# Mutations in an antibody Fv directed at a Salinibacter precorrin-4 methylase

The target was precorrin-4 methylase from Salinibacter, possibly a single domain of it. The site comprised strands bearing both hydrophobic and charged side chains, an adjoining turn and the acidic C-terminal tail. All structures and binding effects here were model predictions, and experiments might show otherwise.

Target sequence: MGLIAGAKAPAQAQDASASFANIIVDREGPVFTICPIYALPDTAVASATELRYELTIEQVGISTARSRQSGSFVPEPGRTDTLSTVRIGGPADRLHIHLLVRRGDQIVEEVEEIVQDEDLSMPE

Starting Fv: VH: QVQLQQPGTDLVKPGASVKLSCKASGYTFMSVRMHWVKQRPGQGLEWIGNIFTFLESTNQNEKFKNKATLTVDKSSSTAYMHLSSLTSEDSAVYYCAIQHYYLRYWGQGTTLTVSS VL: DIVMTQSQKFMSTSVGDRVSVTCKASQNVGKYLAWYQQKPGQSPKALIYSASKRYSGVPDRFTGSGSGTDFTLTISDVQSEDLTEYFCEQYYSTTYTFGGGTKLEIK

This is the structural model for those sequences.
């Protein structure tokens, strides 16, 4: 299941203090919807600290396409922030998705997801 | 292990409404697309619609746009289908099925009987 | 909507035979085609995705083929438990559609 393909059960059984960033991927036929998220637990201390993200998507098929997006957000305890919603169309053999979250110049979260046809097959 | 729990039967009167449930376990509910499928006795499968659990965005068969409303409750990992203005033609088995990428896992179905 | 046609509603076969169930799409769906098996009183069971890839646990005697508009599920060395109903489904469009089904019966 997606648990095996990259960060699926990705947030499951992980140390909550280790990673609040994740990449949600949906596929309908030839279209991917990619949602980088940041989920601060409700037990976290609110700090009003602005964070920045950079999302890079490399779509590999007959040719290679790259896109980059970035933005700022202020995380809040108990809330899941959807940082972006990106739709990538057309047939693809592989997606490389990279999400970087920074506080100032410091990288605080880095998530990479690689989605391939083989990784989209049945679990185990 | 993905499991989808659906009530086995429901009996309702014509004109009433019903809310069918589908509870997911053994899988991260946040990143799946939940499908609903109708099957009348002795007939084939008819796709009703789906909902992407994270964004709660839907695709729906036009035939069912005024009949079925799809929702999710992320906190309980449960998808719902509300059927309105029930008639005998709504008597069927209703399946839910999880989609993650190409993966499909089906529930056991709820047999809905609409009878006066 | 993309119409999926399974032209044979019933097919007769014998244990040990090779049988092919066909499915035709009203427009090009690429390889976004699945096959399901459904036994009486049970929910559908996924057999094939991407036109030709078997789900885990599906026996090798089930082979999917085709792309575009014409698809075939071939069952080699038919077993008694295979004498049931088969559906195709396209998932290219955001409006998903199933074929009408093909029931395999003992000859």
């Amino acid at each position: 299941m997606g648990l095996i393909a990259g960060a699926k059960a990705p947030a499951q059984a992980q140390d909550a203090s280790a990673s609040f960033a994740n990449i949600i991927v949906d596929r309908e036929g030839p279209v991917f919807t990619i949602c980088p998220i940041y989920a601060l637990p409700d037990t976290a201390v609110a700090s009003a600290t602005e964070l920045r993200y950079e999302l890079t998507i490399e779509q590999v098929g007959i040719s290679t396409a790259r896109s980059r997006q970035s933005g700022s957000f202020v995380p809040e305890p108990g809330r899941t922030d959807t940082l972006s919603t990106v739709r990538i169309g057309g047939p693809a053999d592989r997606l490389h998705i990279h999400l970087l979250v920074r506080r100032g110049d410091q990288i605080v979260e880095e998530v990479e997801e690689i989605v391939q046809d083989e990784d989209l097959s049945m679990p185990e | 292990q993905v499991q989808l729990q659906q009530p086995g039967t429901d009996l309702v009167k014509p004109g009433a409404s019903v809310k069918l449930s589908c509870k997911a376990s053994g899988y991260t509910f946040m990143s799946v697309r939940m499908h609903w499928v109708k099957q009348r006795p002795g007939q084939g499968l008819e796709w009703i619609g789906n909902i992407f659990t994270f964004l709660e965005s839907t695709n729906q068969n036009e035939k069912f746009k005024n009949k079925a409303t799809l929702t999710v409750d992320k906190s309980s990992s449960t998808a719902y289908m509300h059927l309105s203005s029930l008639t005998s033609e709504d008597s069927a088995v209703y399946y839910c099925a999880i989609q993650h990428y190409y993966l499909r896992y089906w529930g056991q179905g709820t047999t809905l009987t609409v009878s006066s | 909507d993309i119409v999926m046609t399974q032209s044979q509603k019933f097919m007769s076969t014998s244990v040990g035979d090779r049988v092919s169930v066909t499915c035709k799409a009203s427009q090009n769906v690429g390889k976004y085609l699945a096959w399901y098996q459904q036994k009486p009183g049970q929910s559908p069971k996924a057999l094939i995705y991407s036109a030709s890839k078997r789900y885990s646990g599906v026996p090798d005697r089930f082979t999917g083929s085709g792309s575009g508009t014409d698809f075939t599920l071939t069952i080699s060395d038919v077993q008694s438990e295979d004498l049931t109903e088969y559906f195709c489904e396209q998932y290219y469009s955001t409006t998903y559609t199933f074929g009408g089904g093909t029931k395999l019966e003992i000859k």

Numbering is sequential along each chain and follows no antibody scheme. Binder residues are marked VH or VL, and unmarked residues belong to the target.

Initially, VH R33 formed salt bridges with D26 and E28, while CDR-H2 covered a hydrophobic patch around I24, C35 and I37. CDR-H3 reached V25, R27, V115 and the tail, and VL met the turn at G29 and P30. Each round was compared with the working design, the best obtained up to that point.

Round 1. VH V32Y gave a poorer predicted binder and was dropped. This CDR-H1 valine had no consistent target contact, whereas tyrosine reached M122. However, the Fv shifted and VH Y101 lost L120, suggesting that the ring fitted only at the expense of neighbouring contacts.

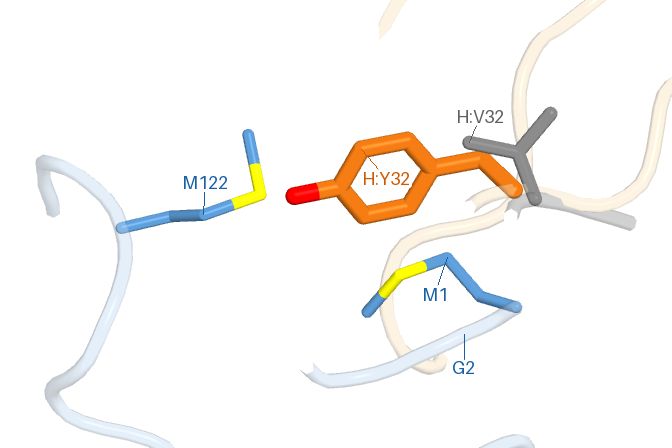
VH V32Y is shown with M1, G2 and M122, with the old side chain in gray, the new one in orange and target residues in blue. Only one of the repeated predictions is pictured each time, with dashes for its possible hydrogen bonds; the text counts only contacts that most of the models share.

Round 2. VL Y92W was predicted to be neutral and was not retained. Although the pose moved, either ring at this CDR-L3 position lay against P30. The proline apparently gained nothing from a larger aromatic partner.

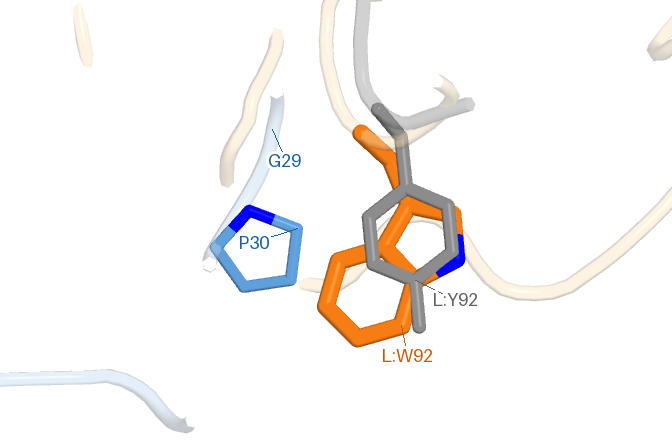
VL Y92W is shown beside G29 and P30.

Round 3. With VH F54L, computed binding went up sharply. The CDR-H2 leucine kept the phenylalanine's contacts with I24, C35 and I37 but gave up T80 and T82, and VH M30 now met T80. The smaller, branched side chain probably fitted the hydrophobic patch better than the rigid ring. This variant became the working design.

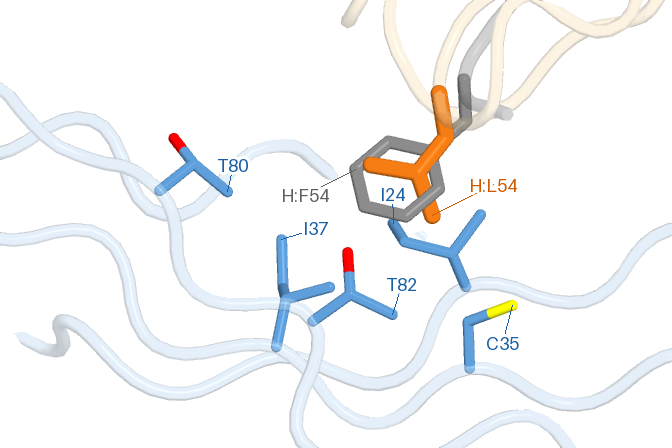
VH F54L is shown with I24, C35, I37, T80 and T82.

Round 4. VH M30F came out behind in the prediction, so methionine stayed. The CDR-H1 side chain left T80 for A9 and P10, and the pose changed. VH Y102 picked up S121, but VH L103 lost it, and VH H100 and VH Y105 lost M122. The new contacts seemingly did not repay this separation from the tail.

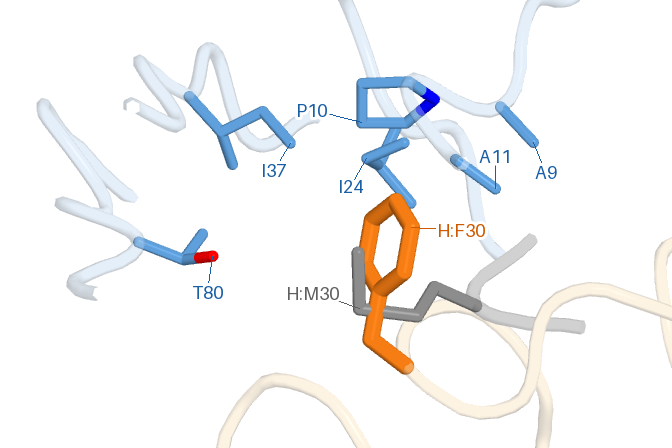
VH M30F is shown with A9, P10, I24 and T80.

Round 5. VH Y101L+Y102L+L103Y was predicted to bind more tightly and was carried forward. In CDR-H3, VH L101 kept V25 and V115 and met D119, giving up L120 and a hydrogen bond to E113. VH L102 lost the tyrosine's hydrogen bonds to R27 and D117, but lay against R27 and E118 and formed a main-chain hydrogen bond with D119. VH Y103 covered S121 through P123, where leucine had met L120 and S121. Among other changes, VH T28, VH V32 and VL Y49 gained tail contacts. Broader engagement of the tail plausibly explained the gain, though no single mutation could be credited.

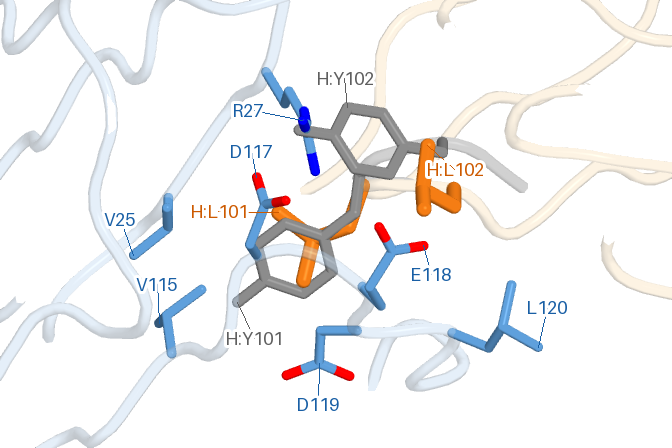
VH Y101L+Y102L is shown with V25, R27, V115 and D117 through L120.

Round 6. VH L101G was predicted to be deleterious and was rejected. Leucine had rested against V25, V115 and D119, whereas glycine only grazed R27. Removing the side chain presumably left nonpolar surface uncovered and may have loosened the loop.

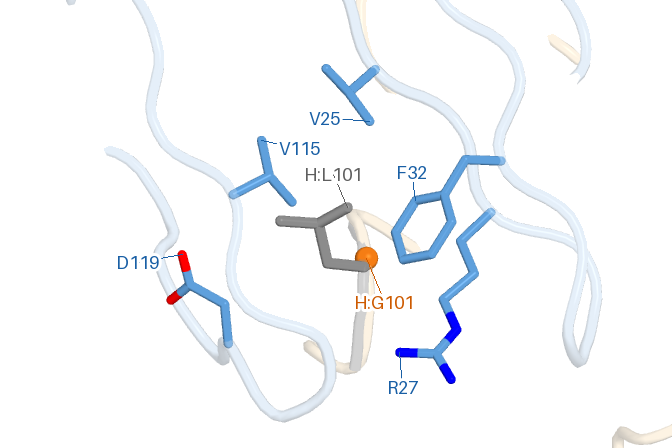
VH L101G is shown with V25, R27, F32, V115 and D119.

Round 7. VH V32Y+L101G with VL K53R was a poorer predicted binder and was set aside. In a shifted pose, neither new VH residue held a lasting contact, forfeiting the valine's P123 and the leucine's V25, V115 and D119. VL R53 preserved the lysine's salt bridge to E118. New hydrogen bonds from VL Y32 and VL S50 apparently could not compensate, consistent with rounds 1 and 6.

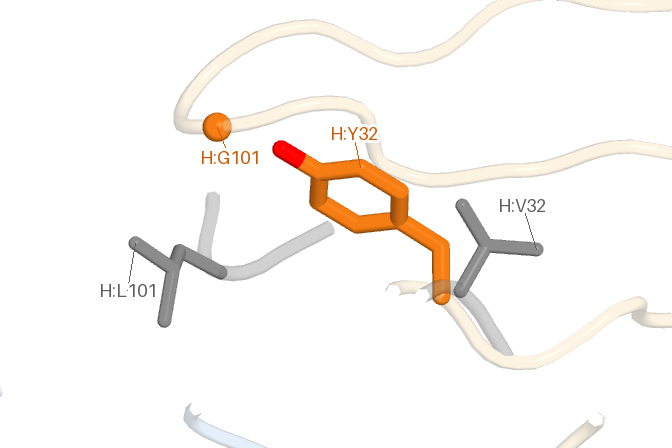
VH V32Y+L101G is shown with the old binder superposed on the new pose and no target residue near enough to draw.

Round 8. Computed binding fell steeply with VH R33W+F52Y+L102F and VL S50D, and none was kept. The complex could not be modelled reliably, so the new contacts were unknown. Tryptophan removed the charge that had paired with D26 and E28, and aspartate put a negative charge where serine had hydrogen-bonded to E118. Either could have contributed, as could the other two mutations.

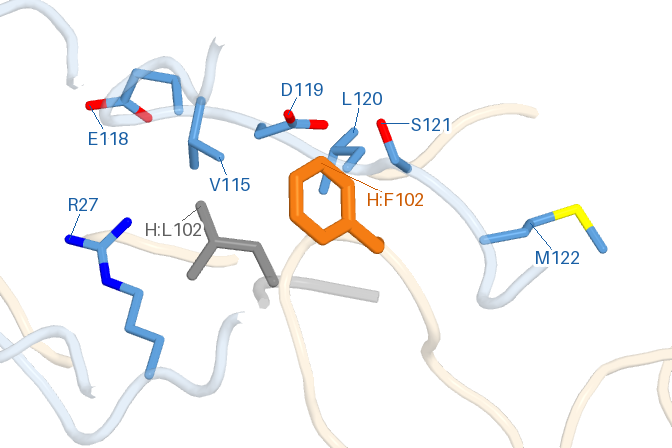
VH L102F is shown on the earlier design's pose with R27, V115 and E118 through M122.

Round 9. VH Y27F+T28N with VL K53R+T95V came out ahead in the prediction and became the working design. VH F27 still met P123, and VL R53 still paired with E118. VH N28 lay against E124 without the threonine's hydrogen bonds to its backbone, and VL position 95 made no persistent contact in either form. These contacts did not explain the improvement.

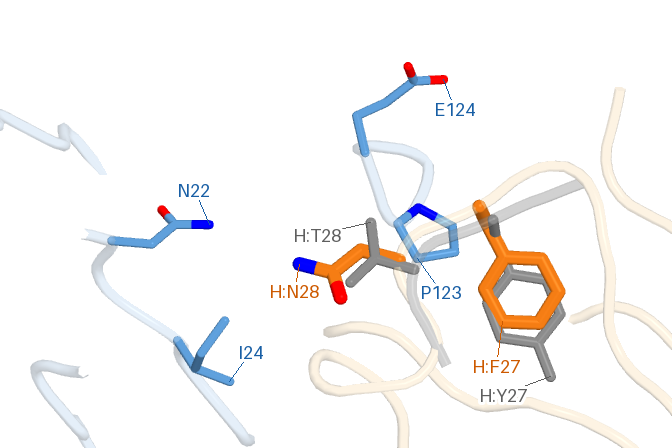
VH Y27F+T28N is shown with N22, I24, P123 and E124.

Round 10. VH R33Q+F52R with VL Y92W was predicted to bind far more weakly and was discarded. VH Q33 hydrogen-bonded to the R27 backbone, while VH R52 took over the salt bridges to D26 and E28 but left I24 and approached the similarly charged R87. VL W92 stayed on P30. The Fv shifted, moving CDR-H1 from P123 to P10. Relocating the positive charge therefore seemed no substitute for the original arrangement.

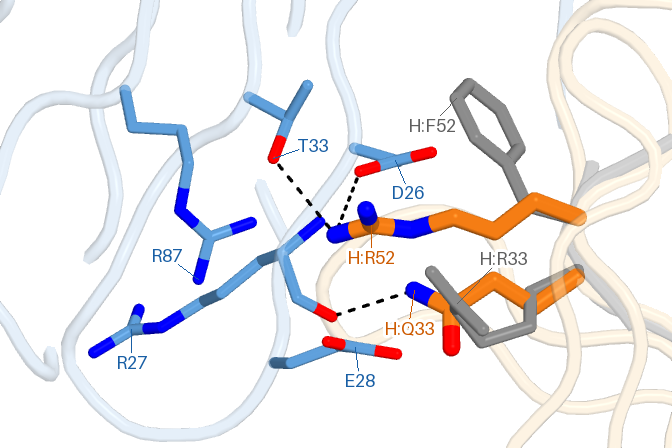
VH R33Q+F52R is shown with D26, R27, E28, T33 and R87, with the old binder superposed on the new pose.

Round 11. VH H100L lowered computed binding, and histidine was retained. It had contacted S121, M122 and P123, whereas leucine met P10 in an altered pose. VH F27 and VH V32 also lost P123, and VH L101 lost V115, suggesting that this CDR-H3 histidine helped seat the tail.

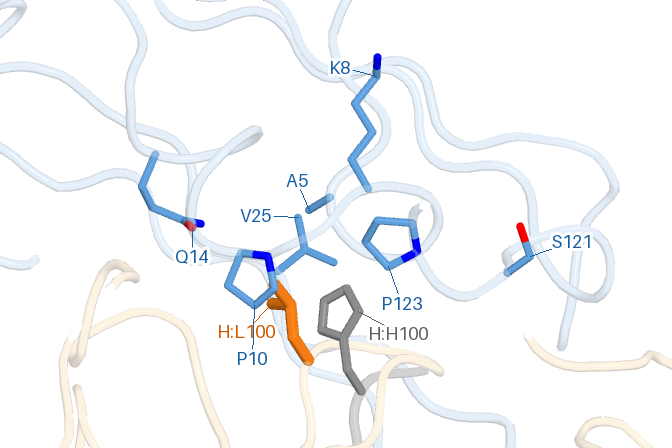
VH H100L is shown with P10, V25, S121 and P123.

Round 12. VH F27Y+L101Y+Y103L, which restored three starting residues, was a much poorer predicted binder and was not adopted. VH Y101 still reached V25 and V115, but VH Y27 lost P123, and VH L103 merely brushed L120 where tyrosine had covered M122 and P123. The main-chain bond from VH L102 to D119 also disappeared. The result again pointed to the tail, without isolating one mutation.

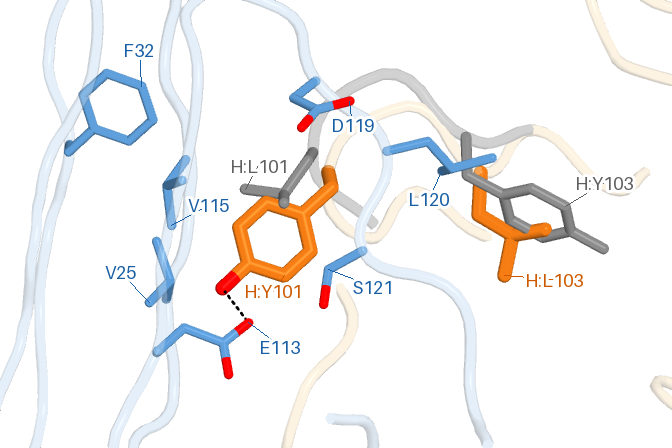
VH L101Y+Y103L is shown with V25, V115, D119, L120 and S121.

Round 13. VH M30L+S31D+R33Y+F52N came out far behind in the prediction and was dropped. No dependable pose emerged. Possible causes included loss of the arginine's salt bridges and the placement of aspartate and asparagine at positions that had touched the nonpolar I24.

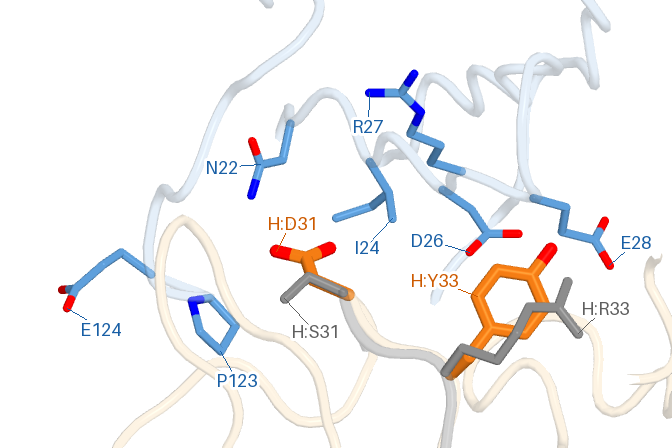
VH S31D+R33Y is shown on the earlier design's pose with I24, D26, R27 and E28.

Round 14. VH F52R alone was predicted to be strongly deleterious and was rejected. Phenylalanine had lain across I24 and D26. Arginine gained a salt bridge to D26 but lost I24, and contacts elsewhere with V115, M122 and P123 lapsed. An added charge pair apparently could not replace the ring's nonpolar fit.

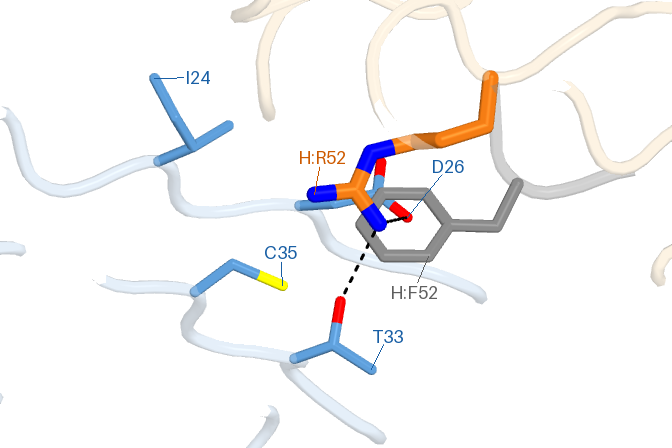
VH F52R is shown with I24, D26, T33 and C35.

Round 15. VH F52D sent computed binding far down, leaving the working design unchanged. The variant could not be placed with confidence. Judging from the earlier pose, aspartate would have uncovered I24 and faced the like charge of D26.

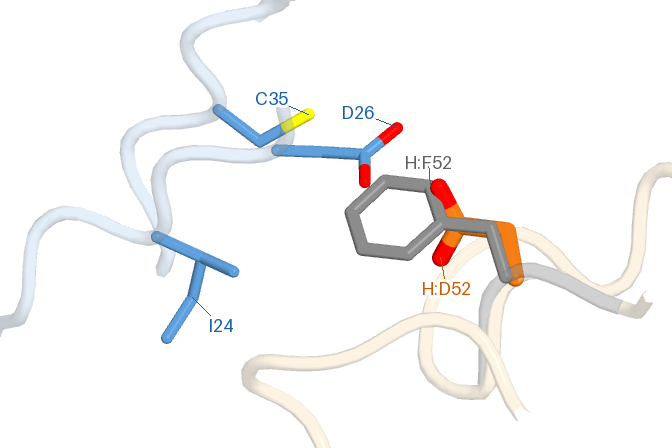
VH F52D is shown on the earlier design's pose with I24, D26 and C35.

The best design overall was that of round 9, a far better predicted binder than the start, with a confidently modelled interface. It carried VH Y27F+T28N+F54L+Y101L+Y102L+L103Y and VL K53R+T95V.

Final Fv: VH: QVQLQQPGTDLVKPGASVKLSCKASGFNFMSVRMHWVKQRPGQGLEWIGNIFTLLESTNQNEKFKNKATLTVDKSSSTAYMHLSSLTSEDSAVYYCAIQHLLYRYWGQGTTLTVSS VL: DIVMTQSQKFMSTSVGDRVSVTCKASQNVGKYLAWYQQKPGQSPKALIYSASRRYSGVPDRFTGSGSGTDFTLTISDVQSEDLTEYFCEQYYSTVYTFGGGTKLEIK

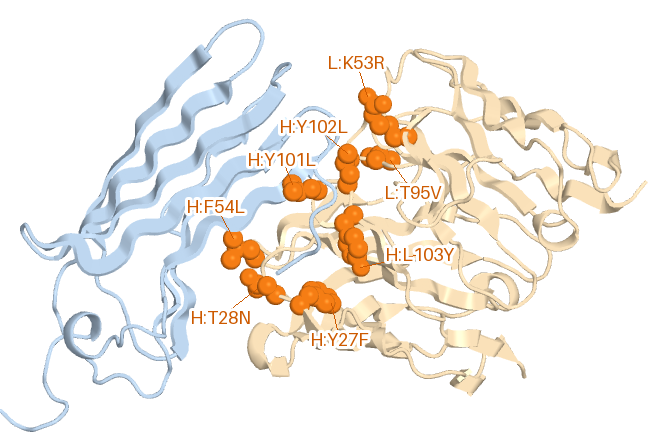
The final complex is shown with the target in pale blue, the binder in pale orange and side chains that differ from the start as orange spheres.

On the strands, the predictions favored a positive charge beside well-fitted hydrophobic side chains. VH R33 paired with D26 and E28, VH F52 covered I24 and D26, and leucine suited the I24, C35 and I37 patch much better than phenylalanine at VH position 54. Every variant lacking VH R33 fared far worse, although each also changed VH F52, so the arginine's own contribution was not isolated.

Along the tail, the predictions favored VH L101, VH L102 and VH Y103 as a set, providing nonpolar cover for V25 and V115, a main-chain bond to D119 and a ring against M122 and P123, alongside VH H100. Lysine or arginine at VL position 53 paired with E118, and tyrosine or tryptophan at VL position 92 served about equally against P30.

They disfavored either charge at VH position 52, glycine at VH 101, leucine at VH 100, and the aromatic rings tried at VH 30 and VH 32. A new local contact generally did not raise computed binding when it came with a looser hold on the tail.